# A nanobody against MraZ: reading the interface

The starting design is a 116-residue nanobody modelled against the transcriptional regulator MraZ from the Bacteroidota/Chlorobiota group.

Target sequence: MDAKGRVSIPSKFRKYINEAANETFVMTRGIVQCIDLYPLDLWREEVLPRINQLDDFDPEESIFKRLLFEYASEDKLDSQSRLLIPKKLIEFAEIEKDVLILGQNKKIEIWNPAIYEAHKKENTLSFAEIAKQVMSNKKK

Starting design: QLQLVESGGGLVQAGGSMRLSCAASGSVRYYLMGWHRQAPGKQRELVAAIFSDLTGYDDSVKGRFTISRDNTKNTVYLQMNSLKVEDTAVYYCARRVGLPPDSHYWGQGTQVTVSS

A model of the two together, with the target as the first chain:
Amino acid sequence: MDAKGRVSIPSKFRKYINEAANETFVMTRGIVQCIDLYPLDLWREEVLPRINQLDDFDPEESIFKRLLFEYASEDKLDSQSRLLIPKKLIEFAEIEKDVLILGQNKKIEIWNPAIYEAHKKENTLSFAEIAKQVMSNKKK
Amino acid sequence: QLQLVESGGGLVQAGGSMRLSCAASGSVRYYLMGWHRQAPGKQRELVAAIFSDLTGYDDSVKGRFTISRDNTKNTVYLQMNSLKVEDTAVYYCARRVGLPPDSHYWGQGTQVTVSS
């Protein structure tokens, strides 16, 4: 991240950007300590409808929904393919000079590398344990 | 491997107070943390959640229970006041791993028994 709080988006991740997104992203906090980055078309068509389905009367889902929208910021890539990261998100994710950028299916994640390594250590489950947990929790 | 260890449960008279603690082996500061409970023969239900500076409570405990955390100790608390017999349950600490329907990491639980 540069001195002005900008992060360059690598070209390999820009291939996920539909032309309809017009190089525009929605940035918000993740449920883990990272920044989630959504191309605008993905945000409008897939992400936002799923977030709006969260139950406003469920104590857990309501506070998650409020924080996600509170941190949400929309911005366009500059001519050097950089995004200006809001200070609130920099502080939340503890972003410094070095950043880790990951593609996660339909979104991009921006991490502090040390926080990412700590996150991996805290959440190490076998593939079988992760699959079992996901399958048992997909009920409505 | 995240570990969540609950403590502070036990026997208490109706109308009494009790504080549960959840010691985490990792950070609690920026994660969605919560307390859930399971009474005999019932499904596990959310009691309280904390995420950043926001809290949420099930209607059955509003005004009686308070969730809080100490980020320096990686510990989450549940202060339970004006306890009722129907609050008797095993109480579990949890950290959410993703967006719904994704699951939580669970502690092993601590028994709370409220006697009349």

Numbering runs sequentially along each chain, not by an antibody scheme. CDR1 lies by the target loop around Val32, CDR2 rests on the helix carrying Ile63 and Leu67, and CDR3 reaches from target Glu60 to Gln133. All structures and outcomes here are computed, and none has been confirmed by experiment. Each trial mutates the working design, meaning the best one so far.

## CDR2 and CDR3

Q: Would L54Y with S103N be a gain or a loss for binding?

A: Neither is predicted. Binder Tyr54 keeps leucine's packing against target Ile63 and Leu67, and trades Arg66 for a hydrogen bond to Glu70. Binder Asn103 loses serine's hydrogen bonds to target Gln133 and Asn137. The effects may cancel, and neither mutation is kept.

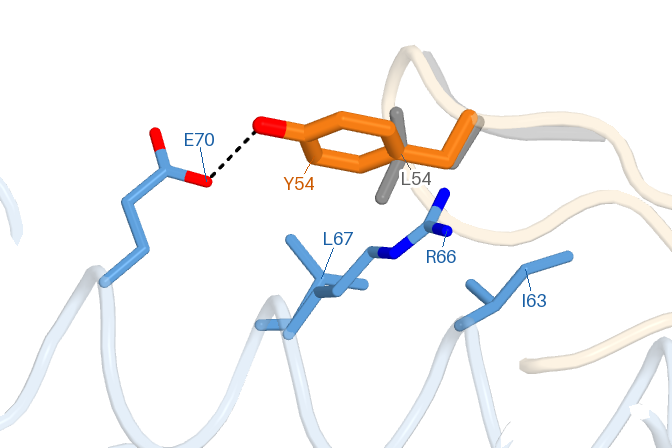
L54Y is shown with the old side chain gray, the new one orange, and target Ile63, Arg66, Leu67 and Glu70 blue. Here and below, any dashes link polar atoms that lie close in one sampled model; the text goes by what most predictions agree on, which may be fewer bonds.

Q: Are Y57M, G98Q and P101E likely to reinforce the interaction?

A: No, they likely undermine it severely and are dropped. Binder Tyr57 and Gly98 only graze target Pro59 and Ile31, respectively, and Pro101 has no lasting contact. The variant cannot be placed reliably, and these sparse contacts do not explain why.

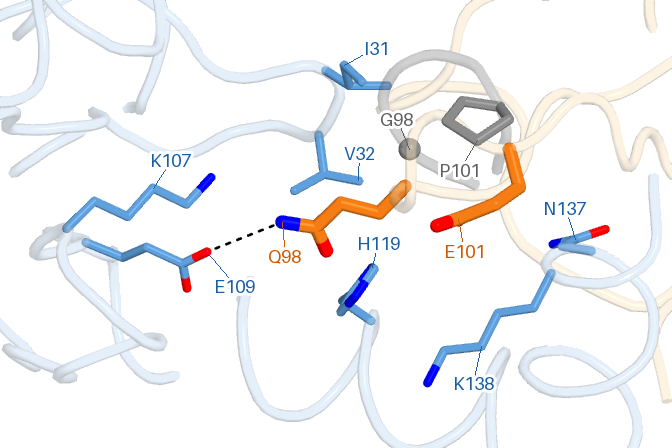
G98Q and P101E appear with target residues including Ile31, Val32 and Asn137.

Q: How does the S52D variant compare with the working design in affinity?

A: It is predicted to do far better and becomes the working design. Binder Ser52 simply rests against target Leu67. Aspartate keeps that contact and adds a salt bridge to target Arg29 and a hydrogen bond to Tyr71. Pairing a carboxylate with these partners probably outweighs the contacts lost elsewhere.

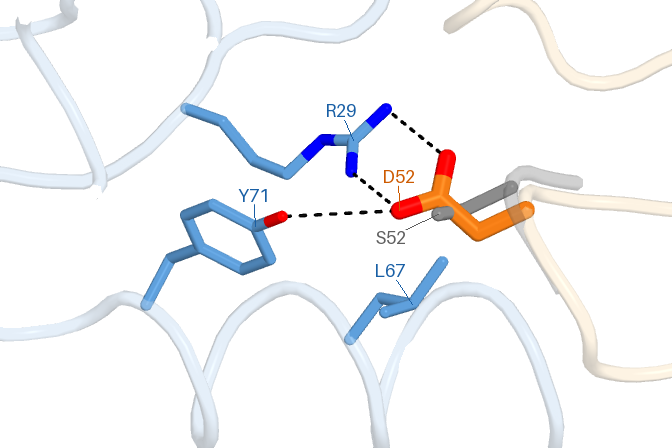
S52D is shown with target Arg29, Leu67 and Tyr71.

Q: After F51I and L99I, how well does the nanobody bind?

A: About as well as before, by prediction, so neither is kept. Binder Ile51 retains target Arg29, Ile63 and Leu67 but loses Phe64, while binder Ile99 keeps target Phe64 and adds Arg50. Both remain hydrophobic, which may preserve enough packing.

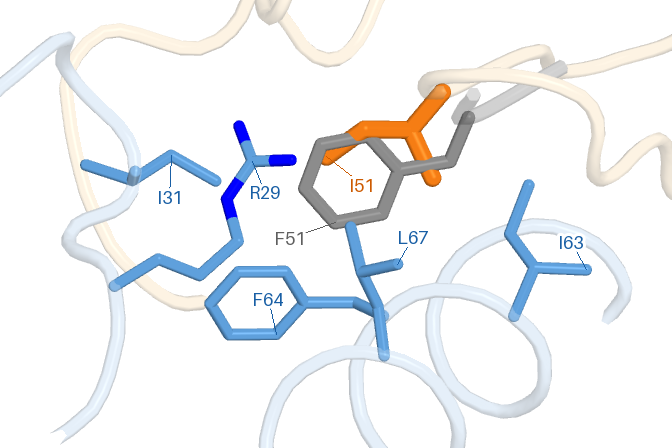
F51I appears among target Arg29, Ile31, Ile63, Phe64 and Leu67.

Q: Does L54F reduce binding?

A: No, predicted binding holds. Like leucine, binder Phe54 lies against target Ile63, Arg66 and Leu67, and it also reaches Glu70. The extra bulk seems to add little, and leucine stays.

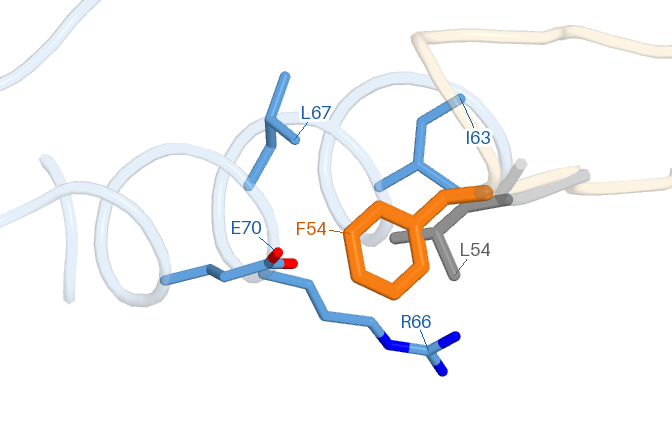
L54F is shown with target Ile63, Arg66, Leu67 and Glu70.

## Around target Arg29, Gln33 and Glu60

Q: Would R29K, Y30H and D52S be a gain or a loss for binding?

A: A predicted loss, so all are dropped. Binder position 29 has no stable contact either way. Binder His30 keeps target Gln33 and Phe92 but loses a backbone hydrogen bond to target Arg29. Binder Ser52 gives up the salt bridge and the bond to target Tyr71, the likeliest cause given the result of S52D alone.

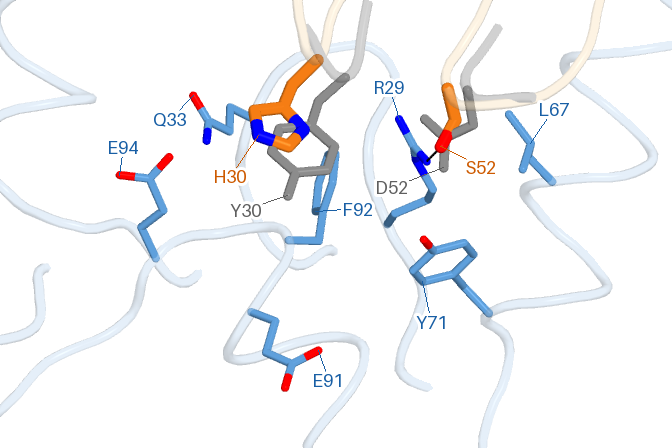
Y30H and D52S appear with target residues including Arg29, Gln33, Tyr71 and Phe92.

Q: Is R96N likely to reinforce the interaction?

A: No, it is expected to weaken it greatly. Binder Arg96 forms a salt bridge with target Glu60 and touches Ile31. The shorter, neutral asparagine still hydrogen-bonds to Glu60 but loses both the charge pairing and Ile31. Charge and reach probably matter here, and arginine stays.

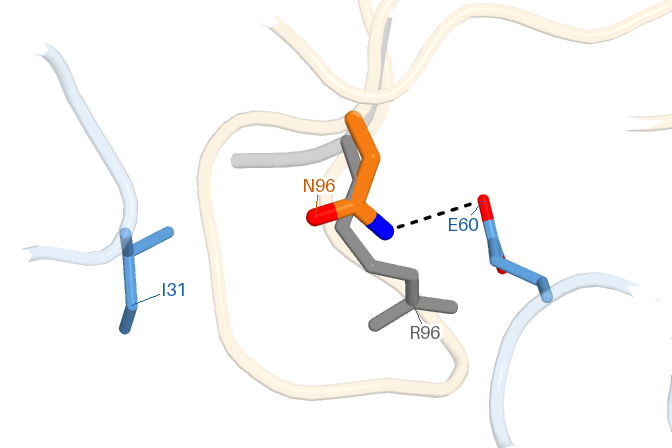
R96N is shown with target Ile31 and Glu60.

Q: How does the variant with Y30H, G56R and P100S compare in affinity?

A: It outperforms the working design in the prediction, and all three mutations carry forward. Binder Arg56 lies against target Pro59 and Ile63, which glycine hardly reaches, despite the like charge of target Arg66 nearby. Binder His30 again loses the backbone bond, and Ser100 gives up proline's contacts with target Arg50, Leu54 and Glu61.

Elsewhere, binder His36 gains a hydrogen bond to target Glu60, while binder Asp52 keeps only its salt bridge. The new contacts may outweigh the losses, but no single mutation can be credited.

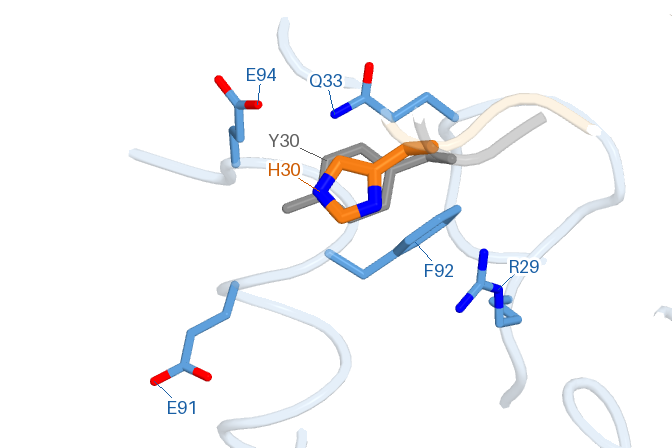
Y30H appears with target residues including Arg29, Gln33 and Phe92.

Q: After F51Y and L54N, how well does the nanobody bind?

A: Far less well, by prediction, and the pair is dropped. Binder Phe51 and Leu54 both cover target Ile63 and Leu67, whereas the variant finds no dependable placement. Adding two polar groups over this hydrophobic patch may be responsible.

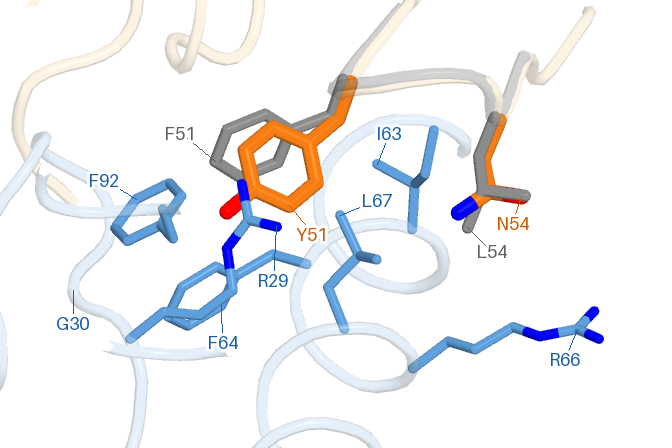
F51Y and L54N are laid onto the earlier design's pose, near target Arg29, Ile63, Phe64 and Leu67.

Q: Do Y31T and S100K reduce binding?

A: No, modelled binding holds, though neither is kept. Binder Thr31 loses tyrosine's packing against target Val32 and Gln33, and binder Lys100 loses a glancing contact with target Asn137. These contacts seem dispensable, or are offset as binder Arg96 regains target Ile31.

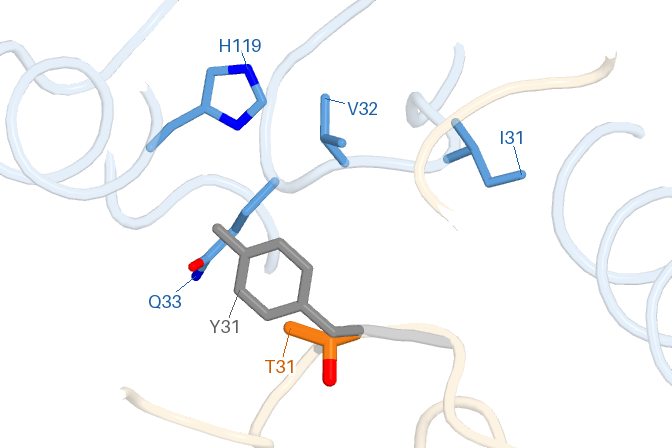
Y31T is shown with target Ile31, Val32, Gln33 and His119.

## The Ile63 helix and its neighbours on the target

Q: Would A49Y with L54Q be a gain or a loss for binding?

A: A large predicted loss, so both are dropped. Binder Tyr49 keeps alanine's contacts with target Pro59 and Glu60, adding Ile63 and a hydrogen bond to the Pro59 backbone. However, binder Gln54 loses nearly all of leucine's packing, and binder His36 loses its bond to target Glu60. Crowding at 49 or polarity at 54 could be to blame.

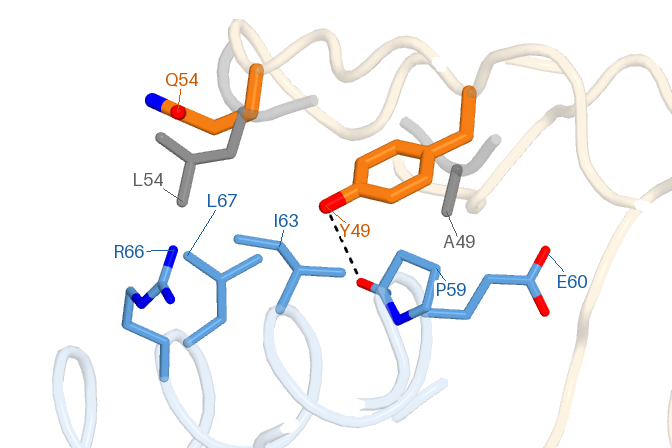
A49Y and L54Q appear with target Pro59, Glu60, Ile63, Arg66 and Leu67.

Q: Are H30Y and D52S likely to reinforce the interaction?

A: No, they are expected to undermine it badly and are not kept. Either ring at binder position 30 touches target Gln33 and Phe92. Binder Ser52 offers target Arg29 a hydrogen bond in place of a salt bridge, again suggesting that the charge matters.

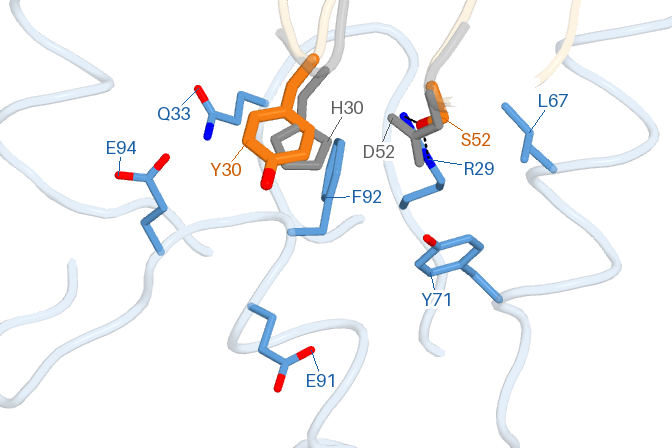
H30Y and D52S are shown with target residues including Arg29, Gln33 and Phe92.

Q: How does the variant with F51N, D52T and H104S compare in affinity?

A: It is predicted to fall far short of the working design and is dropped. The mutations remove binder Phe51's ring, the charge paired with target Arg29, and a histidine that hydrogen-bonds to target Glu60. No trustworthy pose emerges, and their effects cannot be separated.

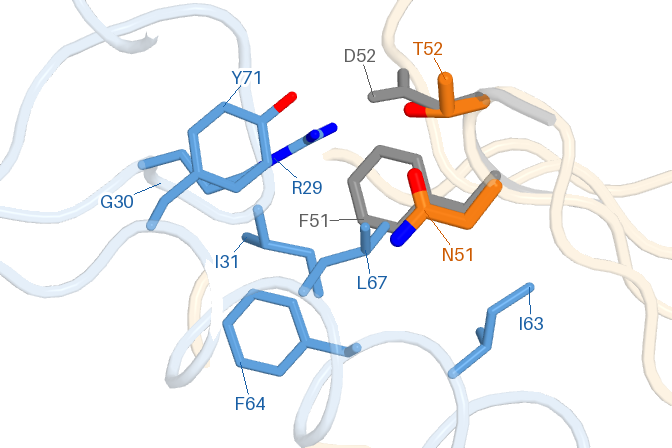
F51N and D52T are laid onto the earlier design's pose, near target Arg29, Ile63, Leu67 and Tyr71.

Q: After L99W and Y105I, how well does the nanobody bind?

A: Better than before, by prediction, and both join the working design. Binder Leu99 touches target Leu54 and Phe64, while tryptophan spans target Arg50, Ile51, Phe64 and Leu68. Binder Ile105 loses tyrosine's hydrogen bond to the backbone of target Asn123 and most of its packing. Wider hydrophobic coverage by the indole is a plausible cause, though neither mutation is tried alone.

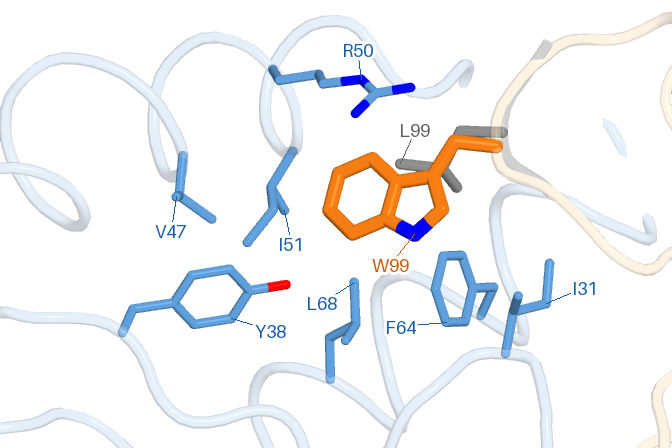
L99W appears with target residues including Arg50, Ile51, Phe64 and Leu68.

## The target strand and loop from Arg29 to Gln33

Q: Does F51Y reduce binding?

A: Yes, predicted binding drops sharply, so phenylalanine stays. Binder Tyr51 gains hydrogen bonds to target Arg29 and the backbone of Gly30 and Ile31, but loses packing against Ile31 and Phe64. Accommodating a hydroxyl at the ring's tip may cost more than those bonds repay.

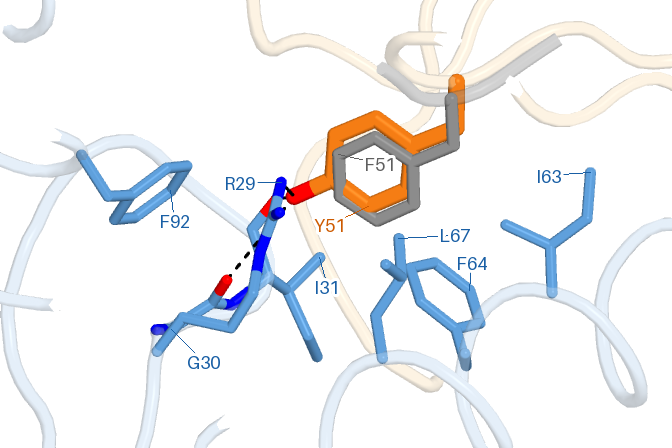
F51Y is shown with target residues including Arg29, Gly30, Ile31 and Phe64.

Q: Would F51D, D52S and R56G be a gain or a loss for binding?

A: Neither is predicted, and the working design stands. Binder Asp51 keeps only target Leu67 from phenylalanine's packing but takes over the salt bridge to target Arg29, while binder Ser52 and Gly56 make only faint contact. The relocated charge may compensate, though the contacts do not fully explain why so much packing can be spared.

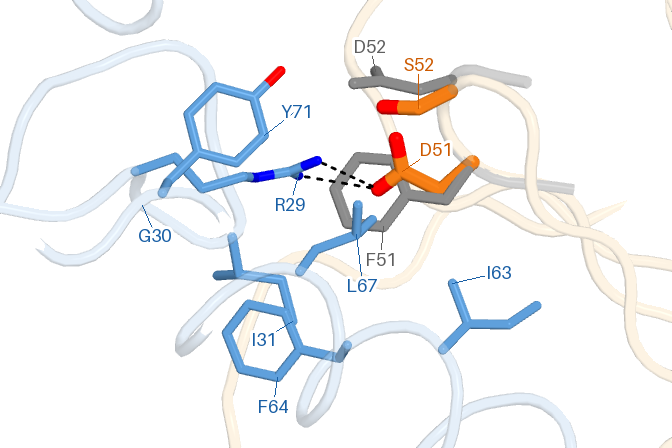
F51D and D52S appear with target residues including Arg29, Leu67 and Tyr71.

Q: Is Y31R likely to reinforce the interaction?

A: No, it is expected to weaken it greatly, so tyrosine stays. Binder Tyr31 rests on target Val32 and Gln33, and the arginine variant has no reliable placement. Since threonine was tolerated without those contacts, arginine's charge or length is the likelier problem.

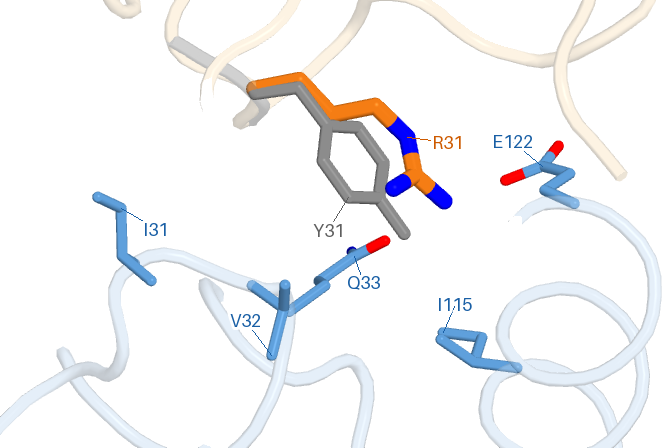
Y31R is laid onto the earlier design's pose, near target Ile31, Val32, Gln33, Ile115 and Glu122.

## What MraZ wants from a binder

The best design carries Y30H, S52D, G56R, L99W, P100S and Y105I. It is predicted to bind far better than the start, with a confidently modelled interface.

Final design: QLQLVESGGGLVQAGGSMRLSCAASGSVRHYLMGWHRQAPGKQRELVAAIFDDLTRYDDSVKGRFTISRDNTKNTVYLQMNSLKVEDTAVYYCARRVGWSPDSHIWGQGTQVTVSS

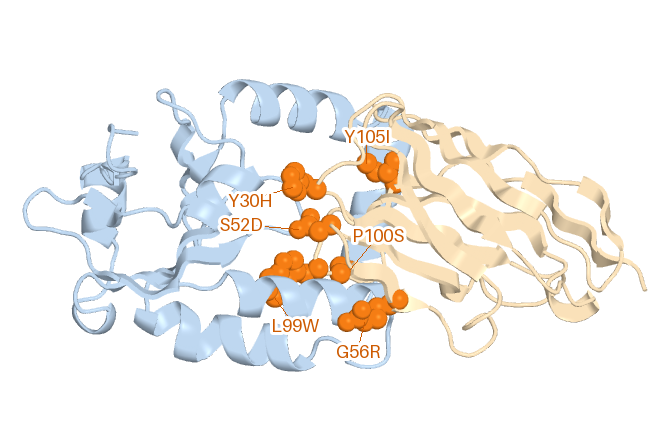
The final complex shows the target in pale blue, the binder in pale orange, and side chains that differ from the start as orange spheres.

The predictions most clearly favor two charge pairs. One is an acid facing target Arg29, supplied by binder Asp52, although Asp51 can apparently stand in. The other is binder Arg96 against target Glu60, which also receives hydrogen bonds from binder His36 and His104.

Around these, they favor hydrophobic side chains over target Ile63, Phe64 and Leu67: on the binder, phenylalanine or isoleucine at 51, leucine or an aromatic ring at 54, and probably tryptophan at 99. Support for binder Trp99 and Arg56 comes only from combined mutations.

They disfavor leaving target Arg29 without an acidic partner, and placing asparagine at binder position 96, tyrosine at 51 or arginine at 31. Amides at 54 and tyrosine at 49 are also suspect, though seen only in combinations. Extra hydrogen bonds alone do not ensure better predicted binding.